The target is a CBS domain-containing protein from Bacillaceae.

Target sequence, possibly one domain of the full protein: MQAQDMMMHDVHRVNHTDSIRTVLAKLIHEEISGMPVTDQSGNIVAYISEEDIMRYIGKHKDFFVDSLYTVAVIPGDRHPFDERIEEVLDLNVMELADDSVLTASVETAGEEVAALLGKDEVKKLPVEKDGRLVGIISRGDVIRHIFHSKL

Starting nanobody, numbered sequentially like the target: QVKLEESGGGSVQTGGSLRLTCAASGRTSNIFIMGWFRQAPGKEREFVSGIKWYGGNAGYADSVKGRFTISRDNAKNTVDLQMNSLKPEDTAIYYCAAVDSDSDYLTPESFDYWGQGTQVTVSS

Backbone model:
């Protein structure tokens, strides 16, 4: 049993040149929480999620650094929320995406796929063949594939 | 969890320039602030500059304002410190540091991750 036996083949994705506007349109329309980012050849280069976008638009406080006889300030948000929302739409996806994304190959053993998806930080596992995006696996996909016939 | 590695240190004459780079690896998605501290011989470690991971807002110690510029490049895991108009009093070991909590008040003890440091020497 390999990753290719469990994966969803209809994978939503964006190109590394796309804007966050394009990302959000797809997340909303397809009702998904994140997706792979590919280059123009289809190689996986990053993963973009709702959490990445929330970190950008959420409230950022001033930070005060108390250093020997002085206090330095790292300013928080300079723009109101509505302006930050407009700003994020025009960013390139690679400015927010996680470029350290974990992937599986099509030949990765099912027990190794389960081990990877058991990690808290891994919500979805893109599947590659020769670097090119060919599928994606969720924890639900693994559970359904392994256990459906046993229940 | 987060590993920080500095590069770009070295020796330069008064008035010269250096560019330090800090590369972060590991679980970097939790970083709120990255920045630089320095420690001269016989002195306590002092804040130099820091930048918010998202939004890019930067803060500077008064002693370096106008001479140093902190920036985050297009790679999300790298922060640079451009140091211009260097003076002998800028001679120190420079440490990269990062905060993964949202505390409003920071001291050197509040920074969760530290690099090993890189030497900057400014000769007169």
């Amino acid at each position: 049993m390999q990753a290719q036996d469990m994966m969803m083949h209809d994978v939503h994705r964006v190109n590394h040149t796309d804007s966050i506007r394009t990302v959000l349109a797809k997340l909303i329309h397809e009702e998904i929480s994140g997706m792979p980012v590919t280059d123009q050849s289809g190689n996986i280069v990053a993963y973009i999620s709702e959490e990445d976008i929330m970190r950008y638009i959420g409230k950022h406080k001033d930070f005060f650094v108390d250093s020997l006889y002085t206090v330095a300030v790292i300013p928080g948000d300079r723009h109101p929320f509505d302006e930050r929302i407009e700003e994020v739409l025009d960013l390139n996806v690679m400015e927010l995406a996680d470029d350290s994304v974990l992937t599986a190959s099509v030949e990765t053993a099912g027990e190794e796929v389960a081990a990877l998806l058991g990690k808290d930080e891994v919500k979805k596992l893109p599947v590659e063949k020769d670097g090119r995006l060919v599928g994606i696996i969720s924890r639900g996909d693994v559970i359904r594939h392994i256990f459906h016939s046993k229940l | 969890q987060v590993k920080l590695e500095e590069s770009g240190g070295g020796s330069v004459q008064t008035g010269g320039s250096l560019r330090l780079t800090c590369a972060a690896s590991g679980r970097t998605s939790n970083i709120f602030i990255m920045g630089w501290f320095r420690q001269a011989p016989g002195k306590e470690r002092e804040f130099v500059s820091g930048i918010k991971w998202y939004g890019g807002n930067a803060g500077y110690a008064d002693s370096v304002k106008g001479r140093f510029t902190i920036s985050r490049d297009n790679a999300k895991n790298t922060v640079d410190l451009q140091m211009n108009s260097l003076k002998p009093e800028d001679t120190a070991i420079y440490y990269c540091a990062a905060v993964d909590s949202d505390s409003d008040y920071l001291t050197p003890e509040s920074f969760d991750y530290w690099g090993q440091g890189t030497q900057v020497t400014v000769s007169s």

All structures and outcomes here were computed from predicted models of the binding interface, and none was measured.

The first design, N57Q in the nanobody's CDR2, was predicted to bind about as tightly as its parent, the best design so far and here the starting sequence. N57 had rested against target P75 and hydrogen-bonded to the backbone of P75 and G76. Glutamine carries the same amide on a longer side chain, but the complex could not be modelled reliably, so its contacts were unknown. The mutation was not kept.

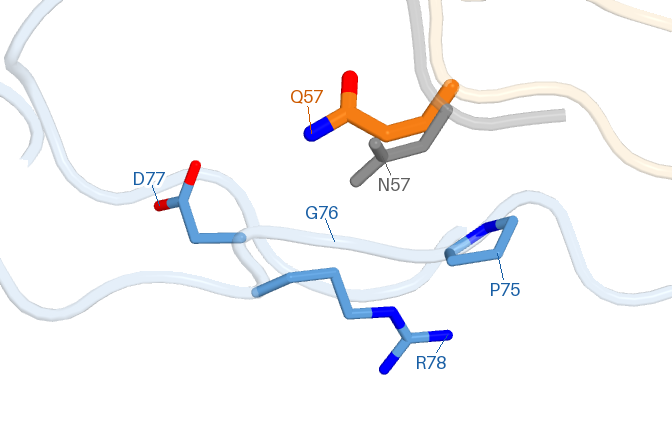
N57Q beside target P75, G76, D77 and R78, with the old side chain gray, the new one orange and target residues blue. These views use one predicted model apiece and draw its polar contacts as dashes; only those that persist from model to model count as bonds in the text.

S29Y, in CDR1, left predicted binding essentially unchanged. S29 had formed a backbone hydrogen bond with target R55, whereas the tyrosine lay against target E121. One contact apparently made up for the other, and the serine stayed.

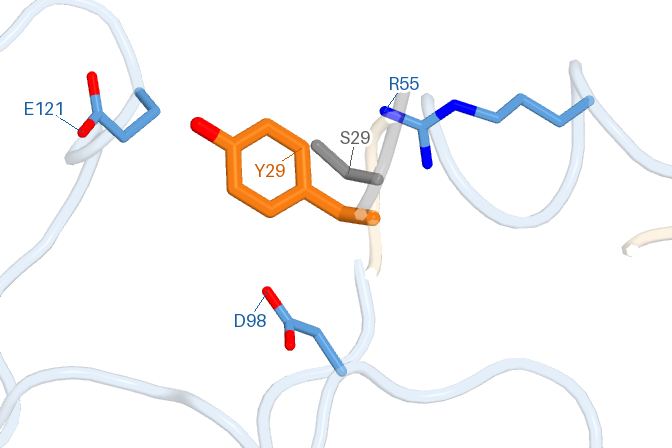
S29Y with target R55, D98 and E121.

The design with I33W+L106T was predicted to bind more weakly and was dropped. In the parent, I33 of CDR1 touched target F63 and I74. L106 of CDR3 covered target F63 and V65, while its backbone paired with F64 and D66 on the same strand. The variant gave no dependable structure. Tryptophan may have crowded this hydrophobic patch, or threonine may have covered it poorly, but the two effects could not be separated.

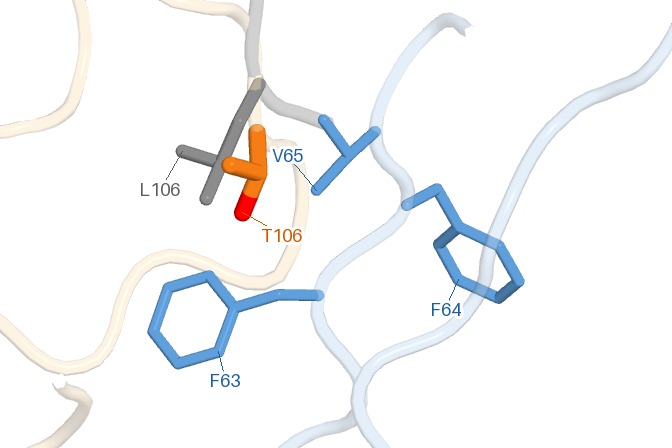
L106T with target F63, F64 and V65.

R27K+G50R also gave a poorer predicted binder, and the parent stood. R27 in CDR1 had formed a salt bridge with target E121, and G50 in CDR2 had only grazed target I74. Lysine preserves the positive charge, whereas arginine in place of glycine brings bulk and charge next to a hydrophobic residue. That made G50R a plausible cause, though neither mutation was tested alone and the binding geometry was uncertain.

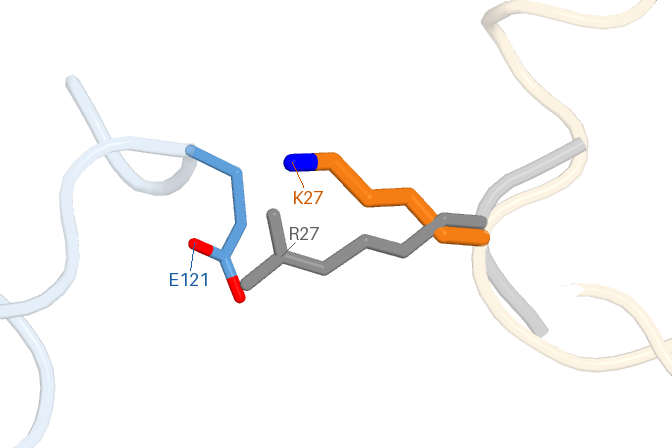
R27K near target E121, with the variant laid onto the earlier design's pose.

With K52F in CDR2, predicted affinity stayed about level. The lysine had lain along target H60, F63 and I74 and donated a hydrogen bond to the backbone of K61. Phenylalanine kept the packing and extended it to G76, but its ring could not supply the hydrogen bond. The exchange seemed to be an even one and was not adopted.

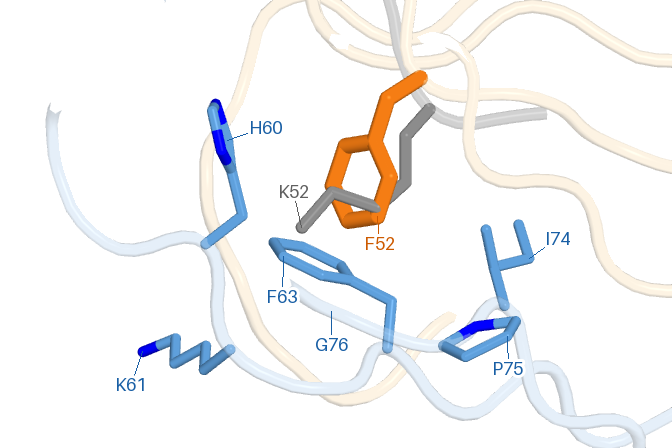
K52F among target H60, K61, F63, I74, P75 and G76.

The G55I design was predicted to bind more tightly. This CDR2 glycine had scarcely reached target Y56, whereas isoleucine packed against both Y56 and H60. Elsewhere, binder K52 gained contact with target P75, binder N57 lost its packing there, and the backbone bond from binder S29 to target R55 disappeared. The likely benefit was new nonpolar surface against the target's rings where there had been no side chain at all. This design became the parent.

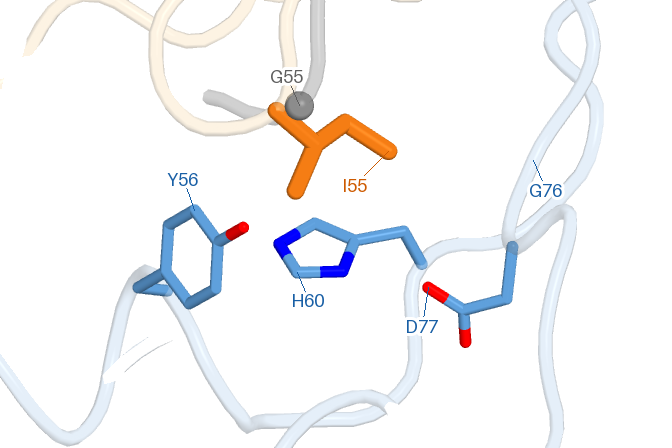
G55I with target Y56, H60, G76 and D77.

K52Q made a better predicted binder and was carried forward. In the parent, the lysine touched target F63, I74, P75 and G76 and hydrogen-bonded to the backbone of K61. Glutamine kept the F63 contact and the K61 bond while adding bonds to the backbone of I74 and P75. Binder F32 also came against target F63, and binder I55 exchanged target Y56 for G76. An amide can both donate and accept hydrogen bonds, which may explain why it suited this stretch of exposed backbone better than lysine did, when phenylalanine had brought no gain.

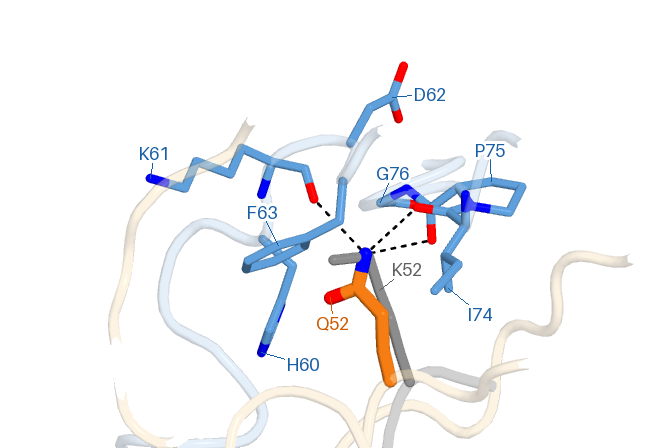
K52Q among target H60, K61, D62, F63, I74, P75 and G76.

Predicted binding tightened with Y54L+N57Q, both in CDR2. Leucine rested on R55 of a target helix, as the tyrosine had. N57 had bonded to the backbone of target P75 and G76; Q57 kept the G76 bond, packed against P75 and R78, and hydrogen-bonded to R78. Its longer reach offered one explanation, but N57Q alone had made no difference in the starting sequence, and Y54L was never tested by itself. The gain therefore belonged to the pair, and both entered the parent.

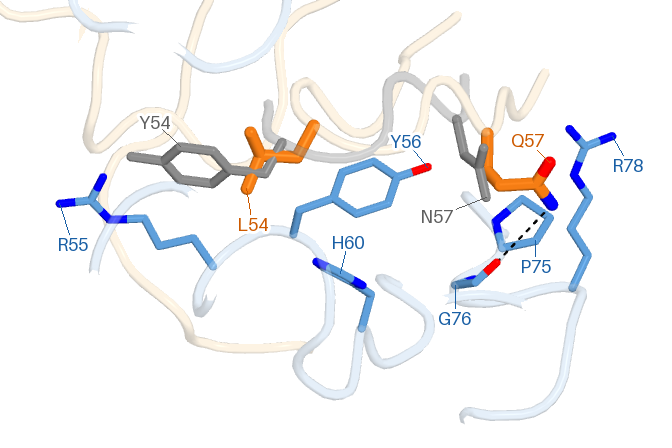
Y54L+N57Q with target R55, Y56, H60, P75, G76 and R78.

D104Y+Y105I, in CDR3, was predicted to bind much like the parent and was set aside. Tyrosine at 104 reproduced the aspartate's packing on target K61 and its backbone pairing with F64, as might be expected of a bond that needs no particular side chain. Y105 had packed against target D66 and hydrogen-bonded to it, while isoleucine only brushed F64. Binder E44 also lost contact with target L68, yet these losses carried no evident net cost.

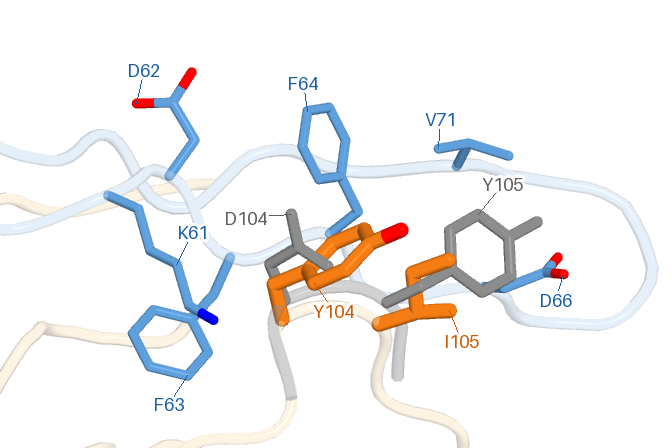
D104Y+Y105I with target K61, D62, F63, F64, D66 and V71.

Shortening a CDR1 side chain with I33V had no appreciable effect on predicted binding. Valine reached the same target residues, F63 and I74, suggesting that isoleucine's extra carbon added little. The parent kept I33.

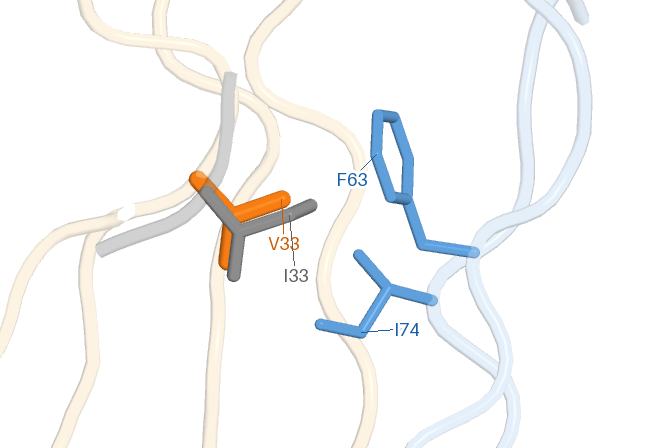
I33V against target F63 and I74.

Y105F gave neither a better nor a poorer predicted binder. Removing the hydroxyl ended the hydrogen bond to target D66, but the ring still lay on D66 and also touched F64. Binder R27 lost its packing against target E121. The hydrogen bond appeared dispensable, perhaps because water could satisfy the aspartate equally well, and the mutation was not retained.

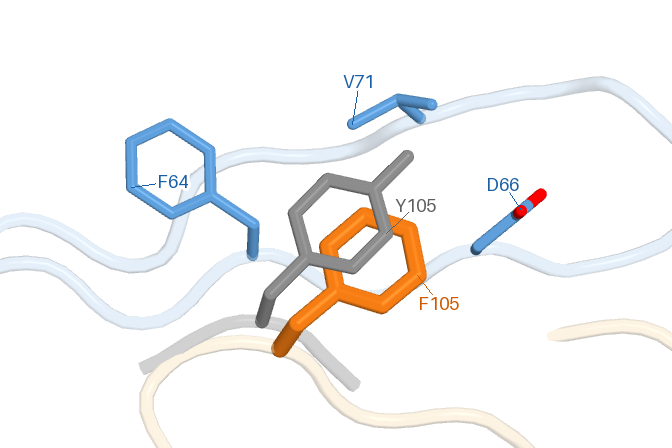
Y105F with target F64, D66 and V71.

The F32L design matched the parent in predicted affinity and did not replace it. Leucine took over the CDR1 phenylalanine's contact with target F63, and binder S29 picked up a contact with target D98. An aliphatic side chain seemed to serve here as well as a ring.

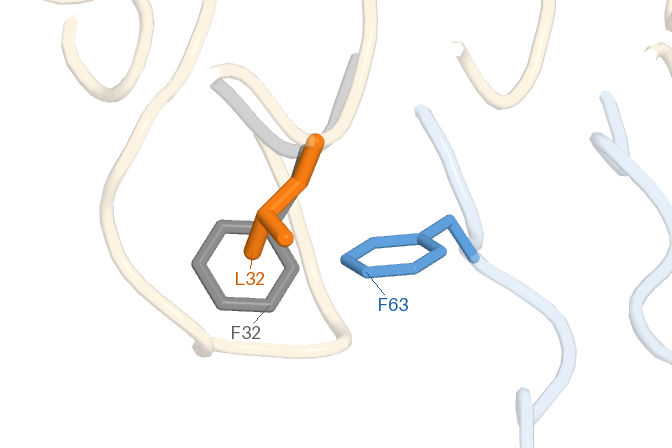
F32L beside target F63.

Combining I33V+G59Y+L106V left predicted binding about where it was. V33 still touched target F63 and I74, and V106 preserved the leucine's packing and backbone pairing. In CDR2, where G59 had made only glancing contact, tyrosine lay across target A72, V73 and I74. Other contacts shifted: binder V99 met target F63 and Q52 moved its packing from F63 to I74, while binder F47 lost its backbone bond to target S67 and E44 left L68. Gains and losses may have cancelled, and the parent was unchanged.

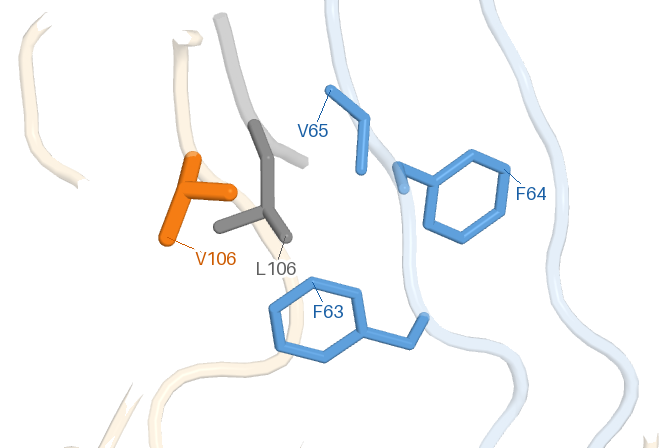
L106V with target F63, F64 and V65.

S29W+D104Y+L106K was likewise predicted to bind about as well as the parent. Where serine had hardly touched target R55, tryptophan packed against D52, R55 and D98, hydrogen-bonded to D52 and made a backbone bond to R55. Y104 behaved like the aspartate. K106 kept the backbone pairing and the F63 contact but gave up target V65, which binder F37 now touched. The contacts of binder R27 with E121 and E44 with L68 were lost, as was the F47 bond to S67. These losses may have offset the tryptophan's broader footprint, and none of the mutations was kept.

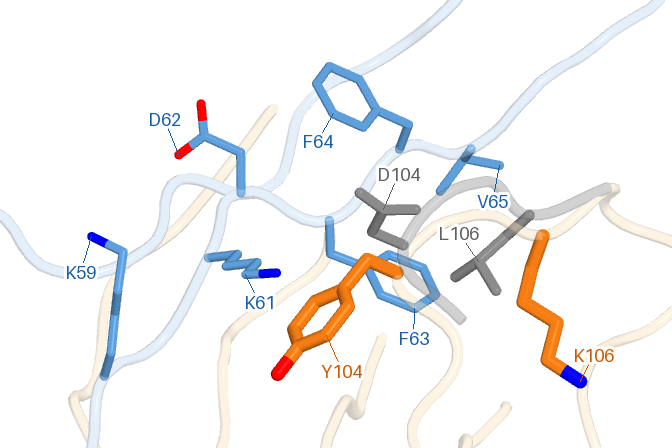
D104Y and L106K with target K59, K61, D62, F63, F64 and V65.

P108L in CDR3 made no real difference to predicted binding. Proline and leucine both sat at the fringe of the interface, only just reaching target D66. A hydrogen bond appeared between binder framework residue N74 and the backbone of target E95, without evident benefit, and the proline remained.

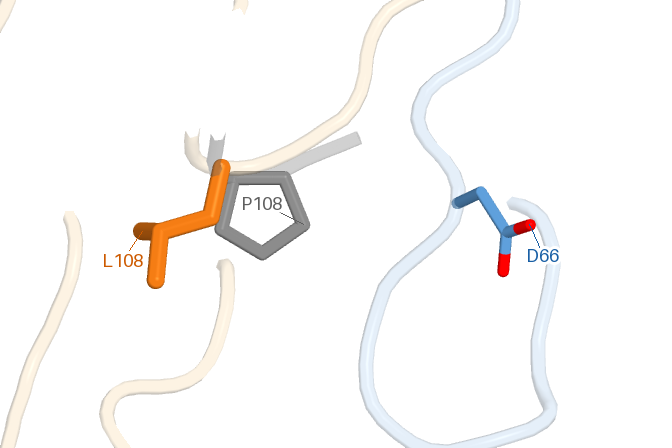
P108L near target D66.

The Q57S design was a comparable predicted binder to the parent. Serine lost the glutamine's hydrogen bond to target R78 but still touched that residue, and it bonded to the backbone of P75 and G76. Binder R27 again lost its packing on target E121. The result suggested that the R78 bond was not essential and that polar side chains of different lengths could serve this loop. Q57 was retained.

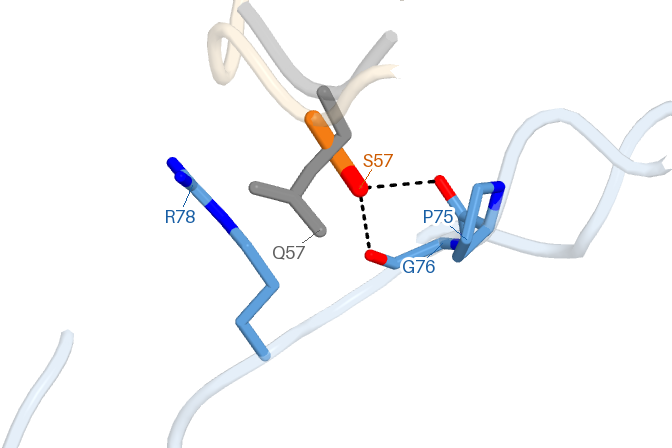
Q57S with target P75, G76 and R78.

Predicted affinity held steady with N30S in CDR1. The asparagine had been marginally in contact with target R55, and serine made no consistent contact with the target. There was apparently little to lose here, and the parent stood.

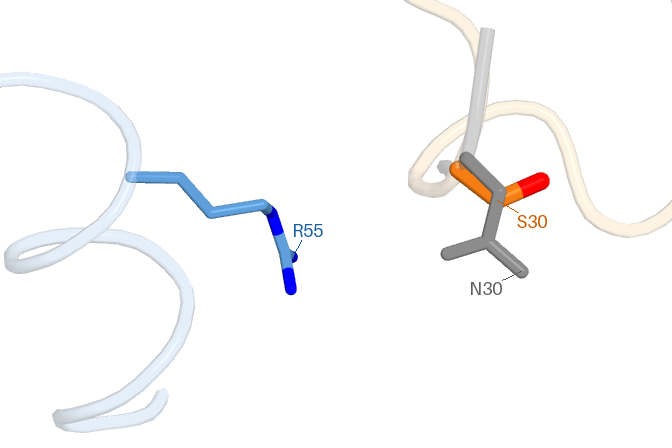
N30S near target R55.

The design carrying F32Y+G59V+D104P was predicted to bind more tightly and became the parent. Y32 kept the phenylalanine's contact with target F63. V59 packed across target A72, V73 and I74, which glycine had only skimmed. P104 retained the contact with target K61 and the backbone bond to F64, presumably through its carbonyl, since proline has no amide hydrogen. Binder G26 gained a backbone bond to target S100, while binder F47 lost I74 and Y105 lost D66. Valine may have filled a gap and proline may have stiffened CDR3, but no mutation could be credited alone, particularly as Y59 had covered the same residues in a design that did not improve.

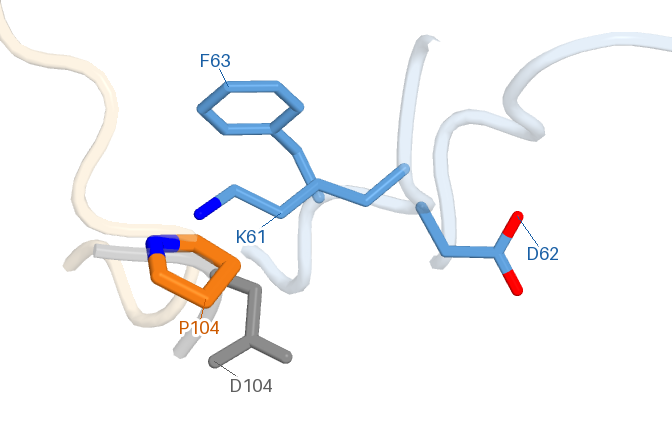
D104P with target K61, D62 and F63.

This last design, with F32Y+K52Q+Y54L+G55I+N57Q+G59V+D104P, was the best overall. Its interface was modelled with confidence, and it was predicted to bind far more tightly than the starting nanobody.

Final sequence: QVKLEESGGGSVQTGGSLRLTCAASGRTSNIYIMGWFRQAPGKEREFVSGIQWLIGQAVYADSVKGRFTISRDNAKNTVDLQMNSLKPEDTAIYYCAAVDSDSPYLTPESFDYWGQGTQVTVSS

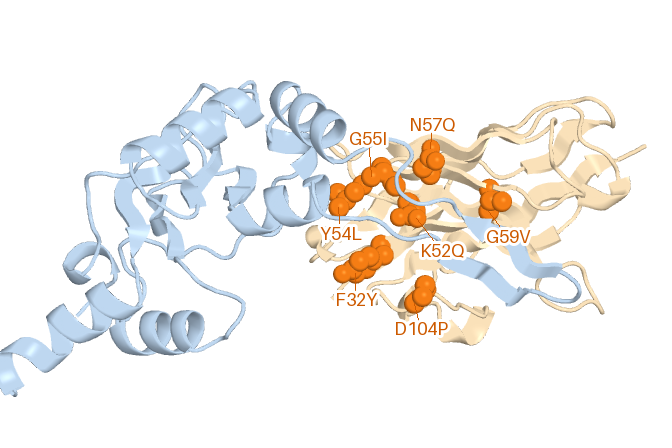
The whole final complex, with the target pale blue, the binder pale orange and side chains that differ from the start as orange spheres.

The predictions favored a binder that covered the hydrophobic face of the target's strands, around F63, V65, A72 and I74, with nonpolar or aromatic side chains at binder positions 32, 33, 47, 59 and 106. Alongside these, binder residues 104 and 106 paired with the backbone of target F64 and D66, an arrangement that survived quite different side chains. The clearest preferences lay in CDR2: glutamine at 52, to bond with the backbone of target K61, I74 and P75, and isoleucine in place of glycine at 55, beside target H60. Leucine at 54 against target R55 and glutamine at 57 by the P75–R78 loop were favored together, although serine also served at 57. Valine at 59 and proline at 104 were supported only in combination with Y32.

The predictions gave little reason to pursue extra contacts at binder positions 29, 30, 105 or 108. They argued against I33W+L106T and R27K+G50R, each of which put a much larger side chain next to the target's F63–I74 patch, though bulk remained only a suspected cause. What they favored was compact nonpolar cover for that patch, bordered by hydrogen bonds to the target's backbone.